Scientist: Which surface does this antibody Fv cover on its target, a VOC domain-containing protein from Actinomycetes?

The target: MTVTLNHTIVPAADHREAARFFASVMGLEELPPAGRNGHFAPVRVNDTLTLDFMTVTDPEGHHLAFDVDPATFDAILSRIRTAGIPYGNDPTRPDNSRTDHPLCPRGLFFQDETGNLYEVMSPA

The starting Fv: VH: EVQLVESGGGLVQPGGSLRLSCAASGFSFSDYNIHWVRQAPGKGLEWVASINDDGDYISYADSVKGRFTISADTSKNTAYLQMNSLRAEDTAVYYCAREEEYEDDDPYYIGYKIDYWGQGTLVTVSS VL: DIQMTQSPSSLSASVGDRVTITCRASQSISKDLAWYQQKPGKAPKLLIYSASTLQSGVPSRFSGSRSGTDFTLTISSLQPEDFATYYCQQNDDDDLTFGQGTKVEIK

Predicted starting complex, target first:
Amino acid sequence: MTVTLNHTIVPAADHREAARFFASVMGLEELPPAGRNGHFAPVRVNDTLTLDFMTVTDPEGHHLAFDVDPATFDAILSRIRTAGIPYGNDPTRPDNSRTDHPLCPRGLFFQDETGNLYEVMSPA
Amino acid sequence: EVQLVESGGGLVQPGGSLRLSCAASGFSFSDYNIHWVRQAPGKGLEWVASINDDGDYISYADSVKGRFTISADTSKNTAYLQMNSLRAEDTAVYYCAREEEYEDDDPYYIGYKIDYWGQGTLVTVSS
Amino acid sequence: DIQMTQSPSSLSASVGDRVTITCRASQSISKDLAWYQQKPGKAPKLLIYSASTLQSGVPSRFSGSRSGTDFTLTISSLQPEDFATYYCQQNDDDDLTFGQGTKVEIK
């Protein structure tokens, strides 16, 4: 029996907007509102992990990193470019429009309005 | 000045329908959660239905699921309770109530308080 | 559903008496409990929220406390305007639940 992360809270200025933004870029499924009065906007990452976006006052962004296959990376990058979303290859330069990543053949960082930093890494 | 005014109550036969309205002034429904709470004659308070400030999260008491529908029209600053397939046990005064969210020291805690109630509208279901 | 068991169902008291009303939740609800006062023919009025926080404009003779799943409303010195029915209410989950009520009557 192994330990797996089942869910975690991602802080947001507006949880519905943050969940929609993240899910649309990553190509993931938004779930129906959850928690009392719908204070979570859940996004299904995979069979075992859900991100619960939650509106908080003065949110401090989190850094989340995701491994994806090369076809998924291409799709994410295409959506980022089409939407005009800033992206880059370095957590301190998430707007330099590069994908040459120090830890993998291709990777990128992008941010939501809250300042959550999303990192996407591909083996090819 | 915060006010909630319920209307639409009356006498109806079993199996009938009514639509209750809750007109708000002094605040916007887009900023608050709204509840319907009822009280049968000589009885206690019973929660009926809720709609959140964005209108995308709705809850019902088991006793009314499938028969009642809560909604809100933010352009009219009015909430509604559509009541179908009414039964004698639905006879009650129906209150509309506003719920405020509040924080404490924990940024991930959300507290709730129902701070304003209307004066209620009477629904009588009788043959 | 969370059940709220309120006691007593009624009590008789005199002006000046200390009155205590209790509410027990069927499961943990943290501090997510409110107390309401209702007079005949009137809407409920919020007295206390978050188990022990006094609503603005409510006299300081009203107080609330929590011990685990047991909650208490206390009126330290009953006044003529305090003869009413009192309800507790949990708001820890979506299915809001009220206690059955406690009627406080003139002795």

Colleague: Mainly the loop from P33 to H39, with R16 on a helix and a patch around I9, M54 and V56. Structures and binding changes alike are computed, reflecting how a model rates each mutant's interface, and none is measured. Numbering runs sequentially along each chain.

Scientist: Light D92 only grazes target R36. Does swapping D to W at position 92 cost us binding?

Colleague: No, predicted binding holds, so the parent stays. Tryptophan is just as peripheral.

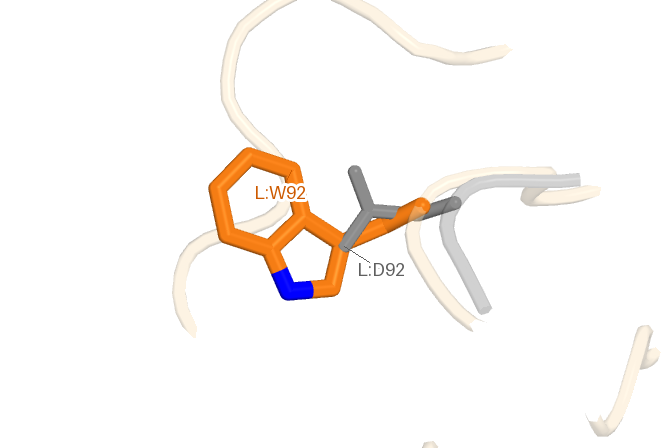
Light D to W at position 92, with no target residue near enough to draw; close-ups show old side chains gray, new ones orange and target residues blue. Dashes in these pictures mark polar contacts in a single prediction; a bond that most other predictions lack is treated as absent in the text.

Scientist: Heavy N52 rests on target N37 and hydrogen-bonds to its backbone. Does N to L at position 52 strengthen or weaken binding?

Colleague: Neither, predicted binding stays about level. Leucine keeps the packing without the hydrogen bond, which seems dispensable. Heavy D54 loses target R16, while heavy Y57 gains a bond to it.

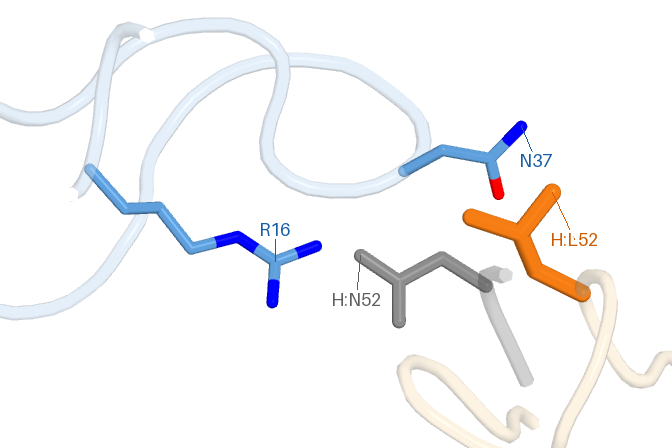
Heavy N to L at position 52, with target R16 and N37.

Scientist: Heavy Y57 lies against target P33, G35, N37 and G38, and heavy Y108 against I9 and V56. Which way do Y to W at position 57 and Y to R at position 108 push binding?

Colleague: Sharply downward in the prediction. No reliable pose emerges, so contacts cannot tell us which swap is responsible.

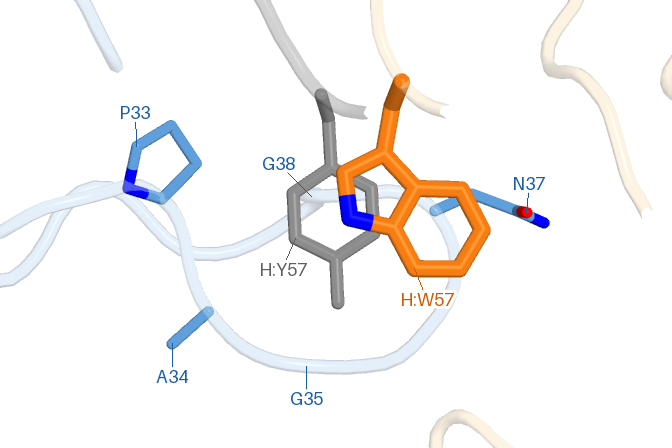
Heavy Y to W at position 57, with the target loop from P33 to G38.

Scientist: Heavy N33 touches target N37, and light N91's backbone bonds to R36. Do heavy N to H at position 33 and light N to T at position 91 disrupt association?

Colleague: No, predicted association improves, and this becomes the parent. Both contacts persist, and heavy Y112 now also leans on N37. The fit may be snugger, but neither swap can take sole credit.

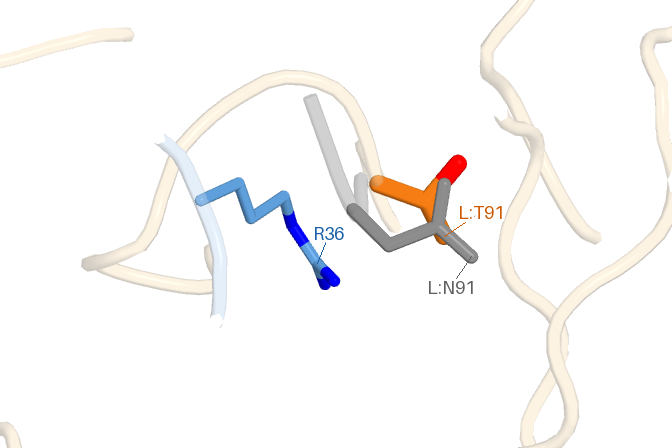
Light N to T at position 91, with target R36.

Scientist: Heavy Y108 covers target I9 and V56, and light D93's backbone bonds to R36. Should heavy Y to I at position 108 with light D to K at position 93 improve things?

Colleague: No, expect a steep decline. Isoleucine contacts M54 instead, and the lysine hardly reaches R36. Lost ring coverage or a positive charge near arginine could be responsible.

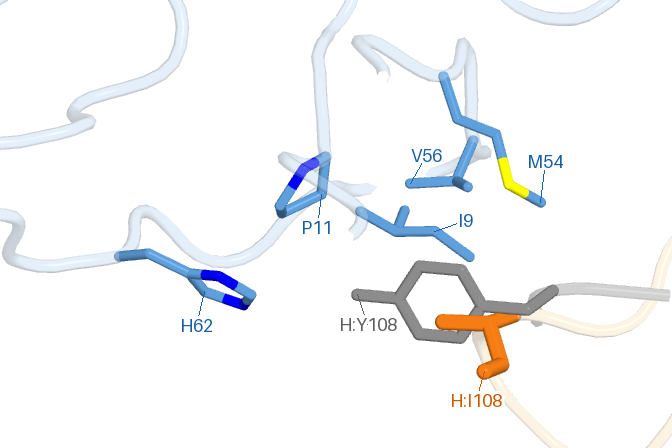
Heavy Y to I at position 108, with target I9, P11, M54, V56 and H62.

Scientist: Heavy N52 bonds to target N37, and light D94 rests on R36. Do heavy N to Y at position 52 and light D to E at position 94 make it stick better?

Colleague: No, predicted binding is worse. Both longer side chains largely disengage, and heavy D54 and D56 lose their salt bridges to R16. Extra bulk may displace the heavy loop.

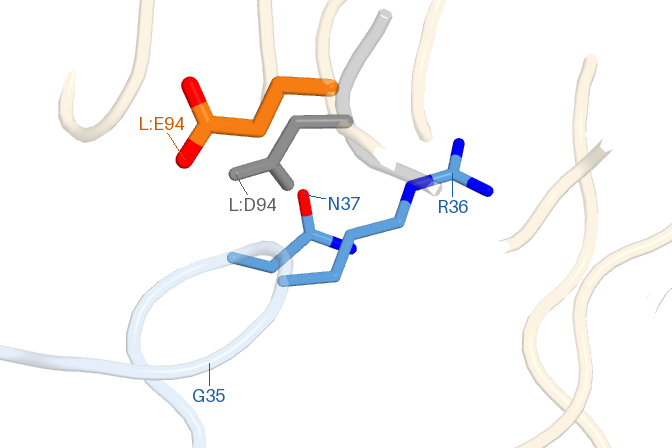
Light D to E at position 94, with target G35, R36 and N37.

Scientist: Heavy E99 and Y112 both hold target R36 and N37, while light L96 brushes R36. Is there a cost to heavy E to D at position 99, heavy Y to S at position 112 and light L to I at position 96?

Colleague: Yes, a large predicted loss. All three lose most or all contact, and the salt bridge from position 99 goes, as do two light-chain backbone bonds to R36. New bonds elsewhere apparently cannot compensate.

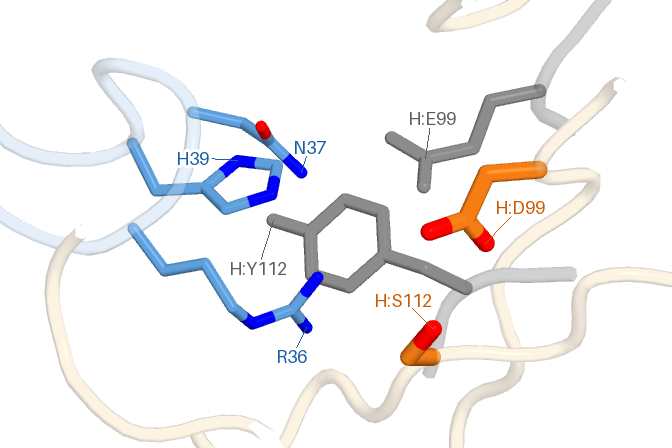
Heavy Y to S at position 112 and E to D at position 99, with target R36, N37 and H39.

Scientist: Heavy D54 packs against target R16 and forms a salt bridge. Does D to Y at position 54 strengthen or weaken binding?

Colleague: It is predicted to strengthen it, giving a new parent. Tyrosine keeps the packing without the salt bridge. An aromatic face suits arginine's flat, charged end, and probably pays less than aspartate to shed water.

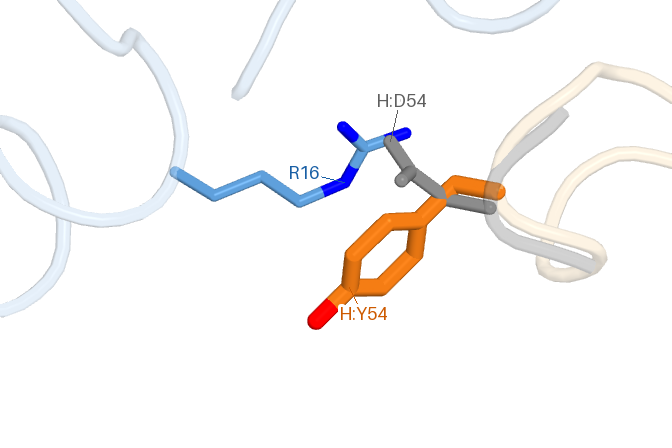
Heavy D to Y at position 54, with target R16.

Scientist: Heavy Y108 now covers target I9, P11 and V56. Where does Y to D at position 108 push binding?

Colleague: Far downward, by prediction. Aspartate scarcely reaches M54, and heavy I110 loses its packing there. This greasy patch probably needs a broad, uncharged side chain.

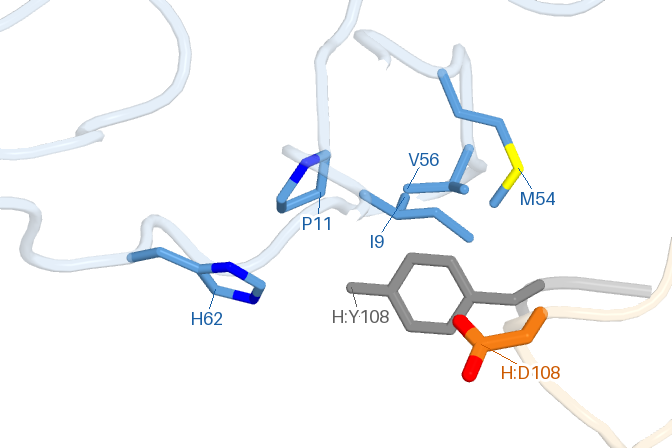
Heavy Y to D at position 108, with target I9, P11, M54, V56 and H62.

Scientist: Take heavy F to I at position 29, heavy I to M at position 34 and light D to P at position 95. None of those residues holds a steady target contact. Is association disrupted?

Colleague: No, it is predicted to improve, and all three carry forward. They still make no steady contact, but light D94 gains a salt bridge to R36 and light L96 packs against it, while light D93 loses its bond. The effect looks indirect, perhaps through loop shape.

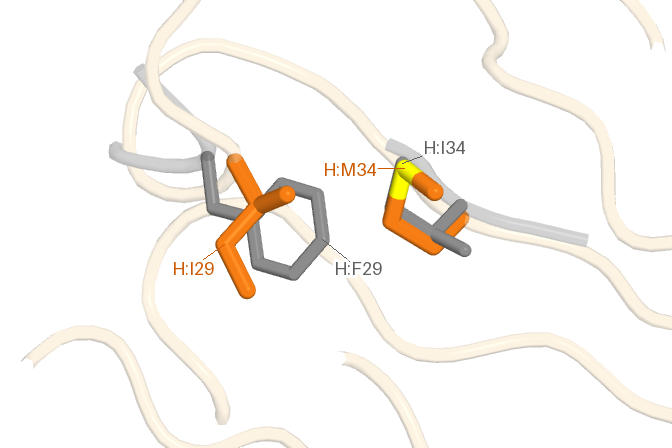
Heavy F to I at position 29 and I to M at position 34, with no target residue near enough to draw.

Scientist: Heavy Y54 meets target R16, heavy Y57 lines the loop, and heavy Y112 engages R36, N37 and H39. Should we expect improvement from Y to F at positions 54 and 57 with Y to S at position 112?

Colleague: No, expect little change, so the parent stays. Both phenylalanines keep the packing, suggesting their hydroxyls were dispensable. Serine bonds to R36, and in this setting the ring at 112 seems expendable.

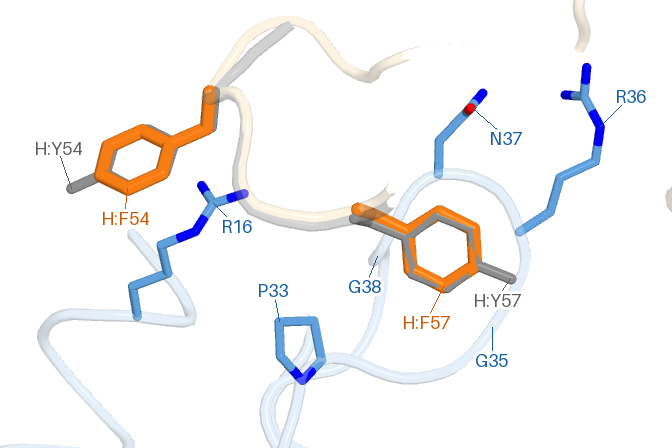
Heavy Y to F at positions 57 and 54, with target R16, P33 and G35 through G38.

Scientist: Heavy H35 skims target R36, and heavy D56 bridges to R16 and touches P33. Do H to E at position 35 and D to W at position 56 help it stick?

Colleague: No, predicted binding is much worse. Glutamate bridges to R36 and tryptophan spreads over H15, R16, P33 and G38, but the R16 salt bridge and heavy Y54's packing vanish. New contacts may not repay those they displace.

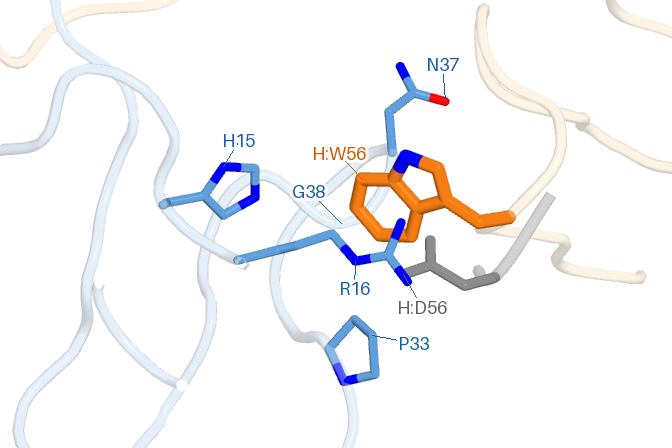
Heavy D to W at position 56, with target H15, R16, P33, N37 and G38.

Scientist: Heavy D56 pairs with target R16, heavy E99 with R36 and N37, and light T91's backbone with R36. Do heavy D to E at position 56, heavy E to D at position 99 and light T to D at position 91 cost anything?

Colleague: Yes, predicted binding falls steeply. All three form salt bridges, and only the P33 contact goes, so contacts explain little. Crowding acids around R36 is one possibility.

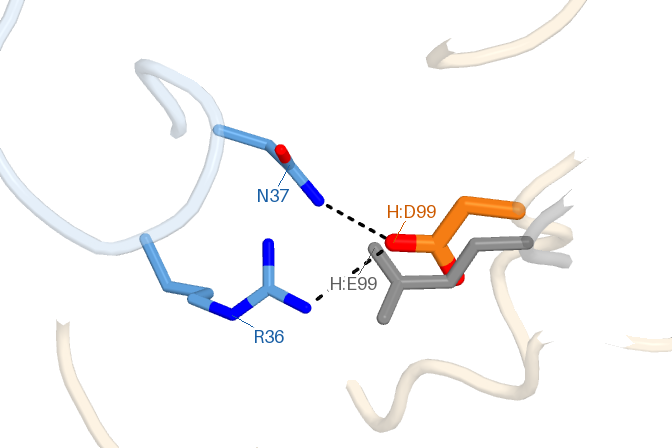
Heavy E to D at position 99, with target R36 and N37.

Scientist: Heavy E99 bonds to target R36 and N37, and heavy Y112 to R36 and H39. Do E to D at position 99 and Y to W at position 112 strengthen or weaken binding?

Colleague: They are predicted to weaken it greatly. Aspartate keeps the salt bridge but loses N37, tryptophan packs without hydrogen bonds, and heavy Y57 slips off P33 and G35. Aspartate's shorter reach is a recurring suspect, though never isolated.

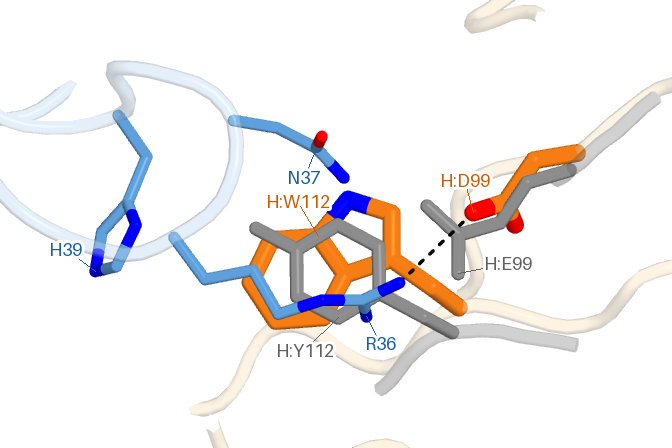
Heavy Y to W at position 112 and E to D at position 99, with target R36, N37 and H39.

Scientist: Light D92 still only grazes target R36. Which way does D to W at position 92 push this parent?

Colleague: Nowhere, predicted binding stays put. Tryptophan again remains at the fringe.

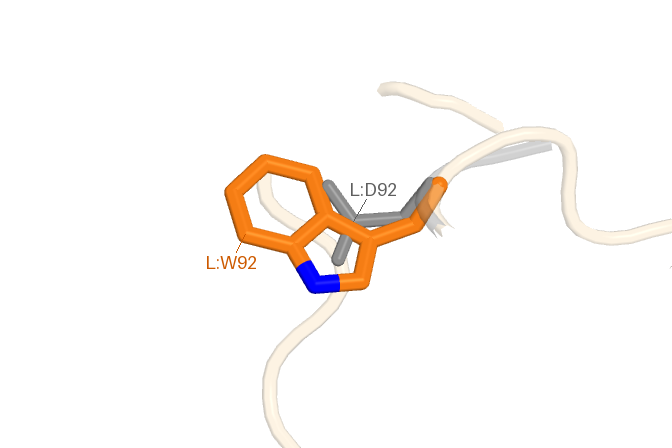
Light D to W at position 92, with no target residue near enough to draw.

Scientist: Heavy H33 touches target N37, heavy Y54 touches R16, and light T91 bonds to R36. Do heavy H to N at position 33, heavy Y to D at position 54 and light T to D at position 91 disrupt association?

Colleague: Yes, severely in the prediction. Those contacts survive and the salt bridge from position 54 returns, but neighbors lose packing against P33, G35 and N37. Giving up the helpful tyrosine plausibly contributes.

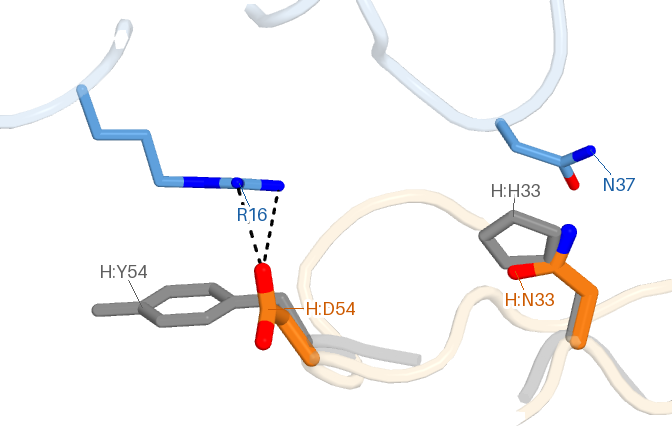
Heavy Y to D at position 54 and H to N at position 33, with target R16 and N37.

Scientist: Heavy Y57 spans target P33, G35, N37 and G38. Should Y to T at position 57 improve the binder?

Colleague: No, expect a decline. Threonine reaches only N37 and G38, and heavy D56 loses P33. A flat ring probably covers this glycine-rich stretch better.

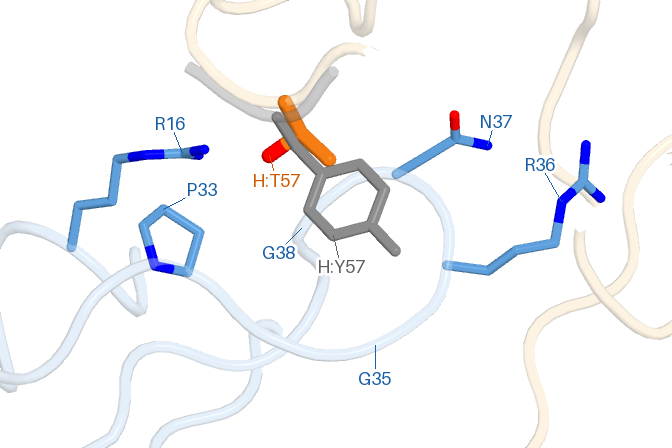
Heavy Y to T at position 57, with target R16, P33 and G35 through G38.

Scientist: Which design comes out best?

Colleague: The parent carrying heavy I29, H33, M34 and Y54 with light T91 and P95. It is predicted to bind far better than the start, with a confidently modelled interface.

Its sequence: VH: EVQLVESGGGLVQPGGSLRLSCAASGFSISDYHMHWVRQAPGKGLEWVASINDYGDYISYADSVKGRFTISADTSKNTAYLQMNSLRAEDTAVYYCAREEEYEDDDPYYIGYKIDYWGQGTLVTVSS VL: DIQMTQSPSSLSASVGDRVTITCRASQSISKDLAWYQQKPGKAPKLLIYSASTLQSGVPSRFSGSRSGTDFTLTISSLQPEDFATYYCQQTDDDPLTFGQGTKVEIK

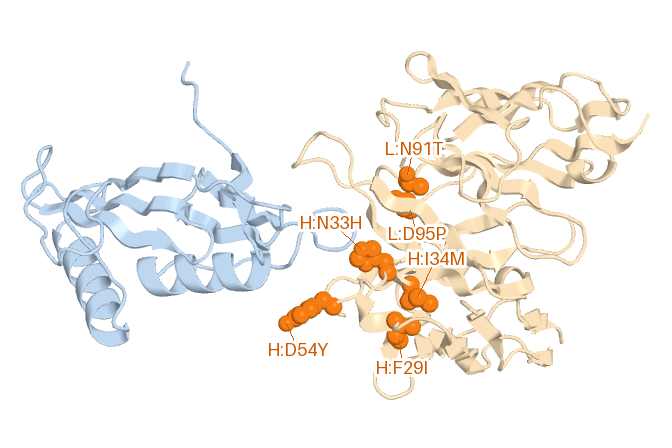
The final complex, with the target pale blue, the binder pale orange and side chains that differ from the start as orange spheres.

Scientist: So what does this target want?

Colleague: The predictions favor surrounding target R36 and N37, using glutamate at heavy 99, aspartate at light 94, and support from heavy H33, N52 and Y112 and light T91 and L96. They favor aromatic rings at heavy 54 against R16, heavy 57 along the loop, and heavy 108 over I9, P11 and V56, with heavy D56 supplying a salt bridge to R16.

They argue against small or charged residues at heavy 108 and a small one at heavy 57. Aspartate at heavy 99 or light 91 also looks risky, though both appear only in combinations. Above all, an extra salt bridge is no guarantee of better predicted binding.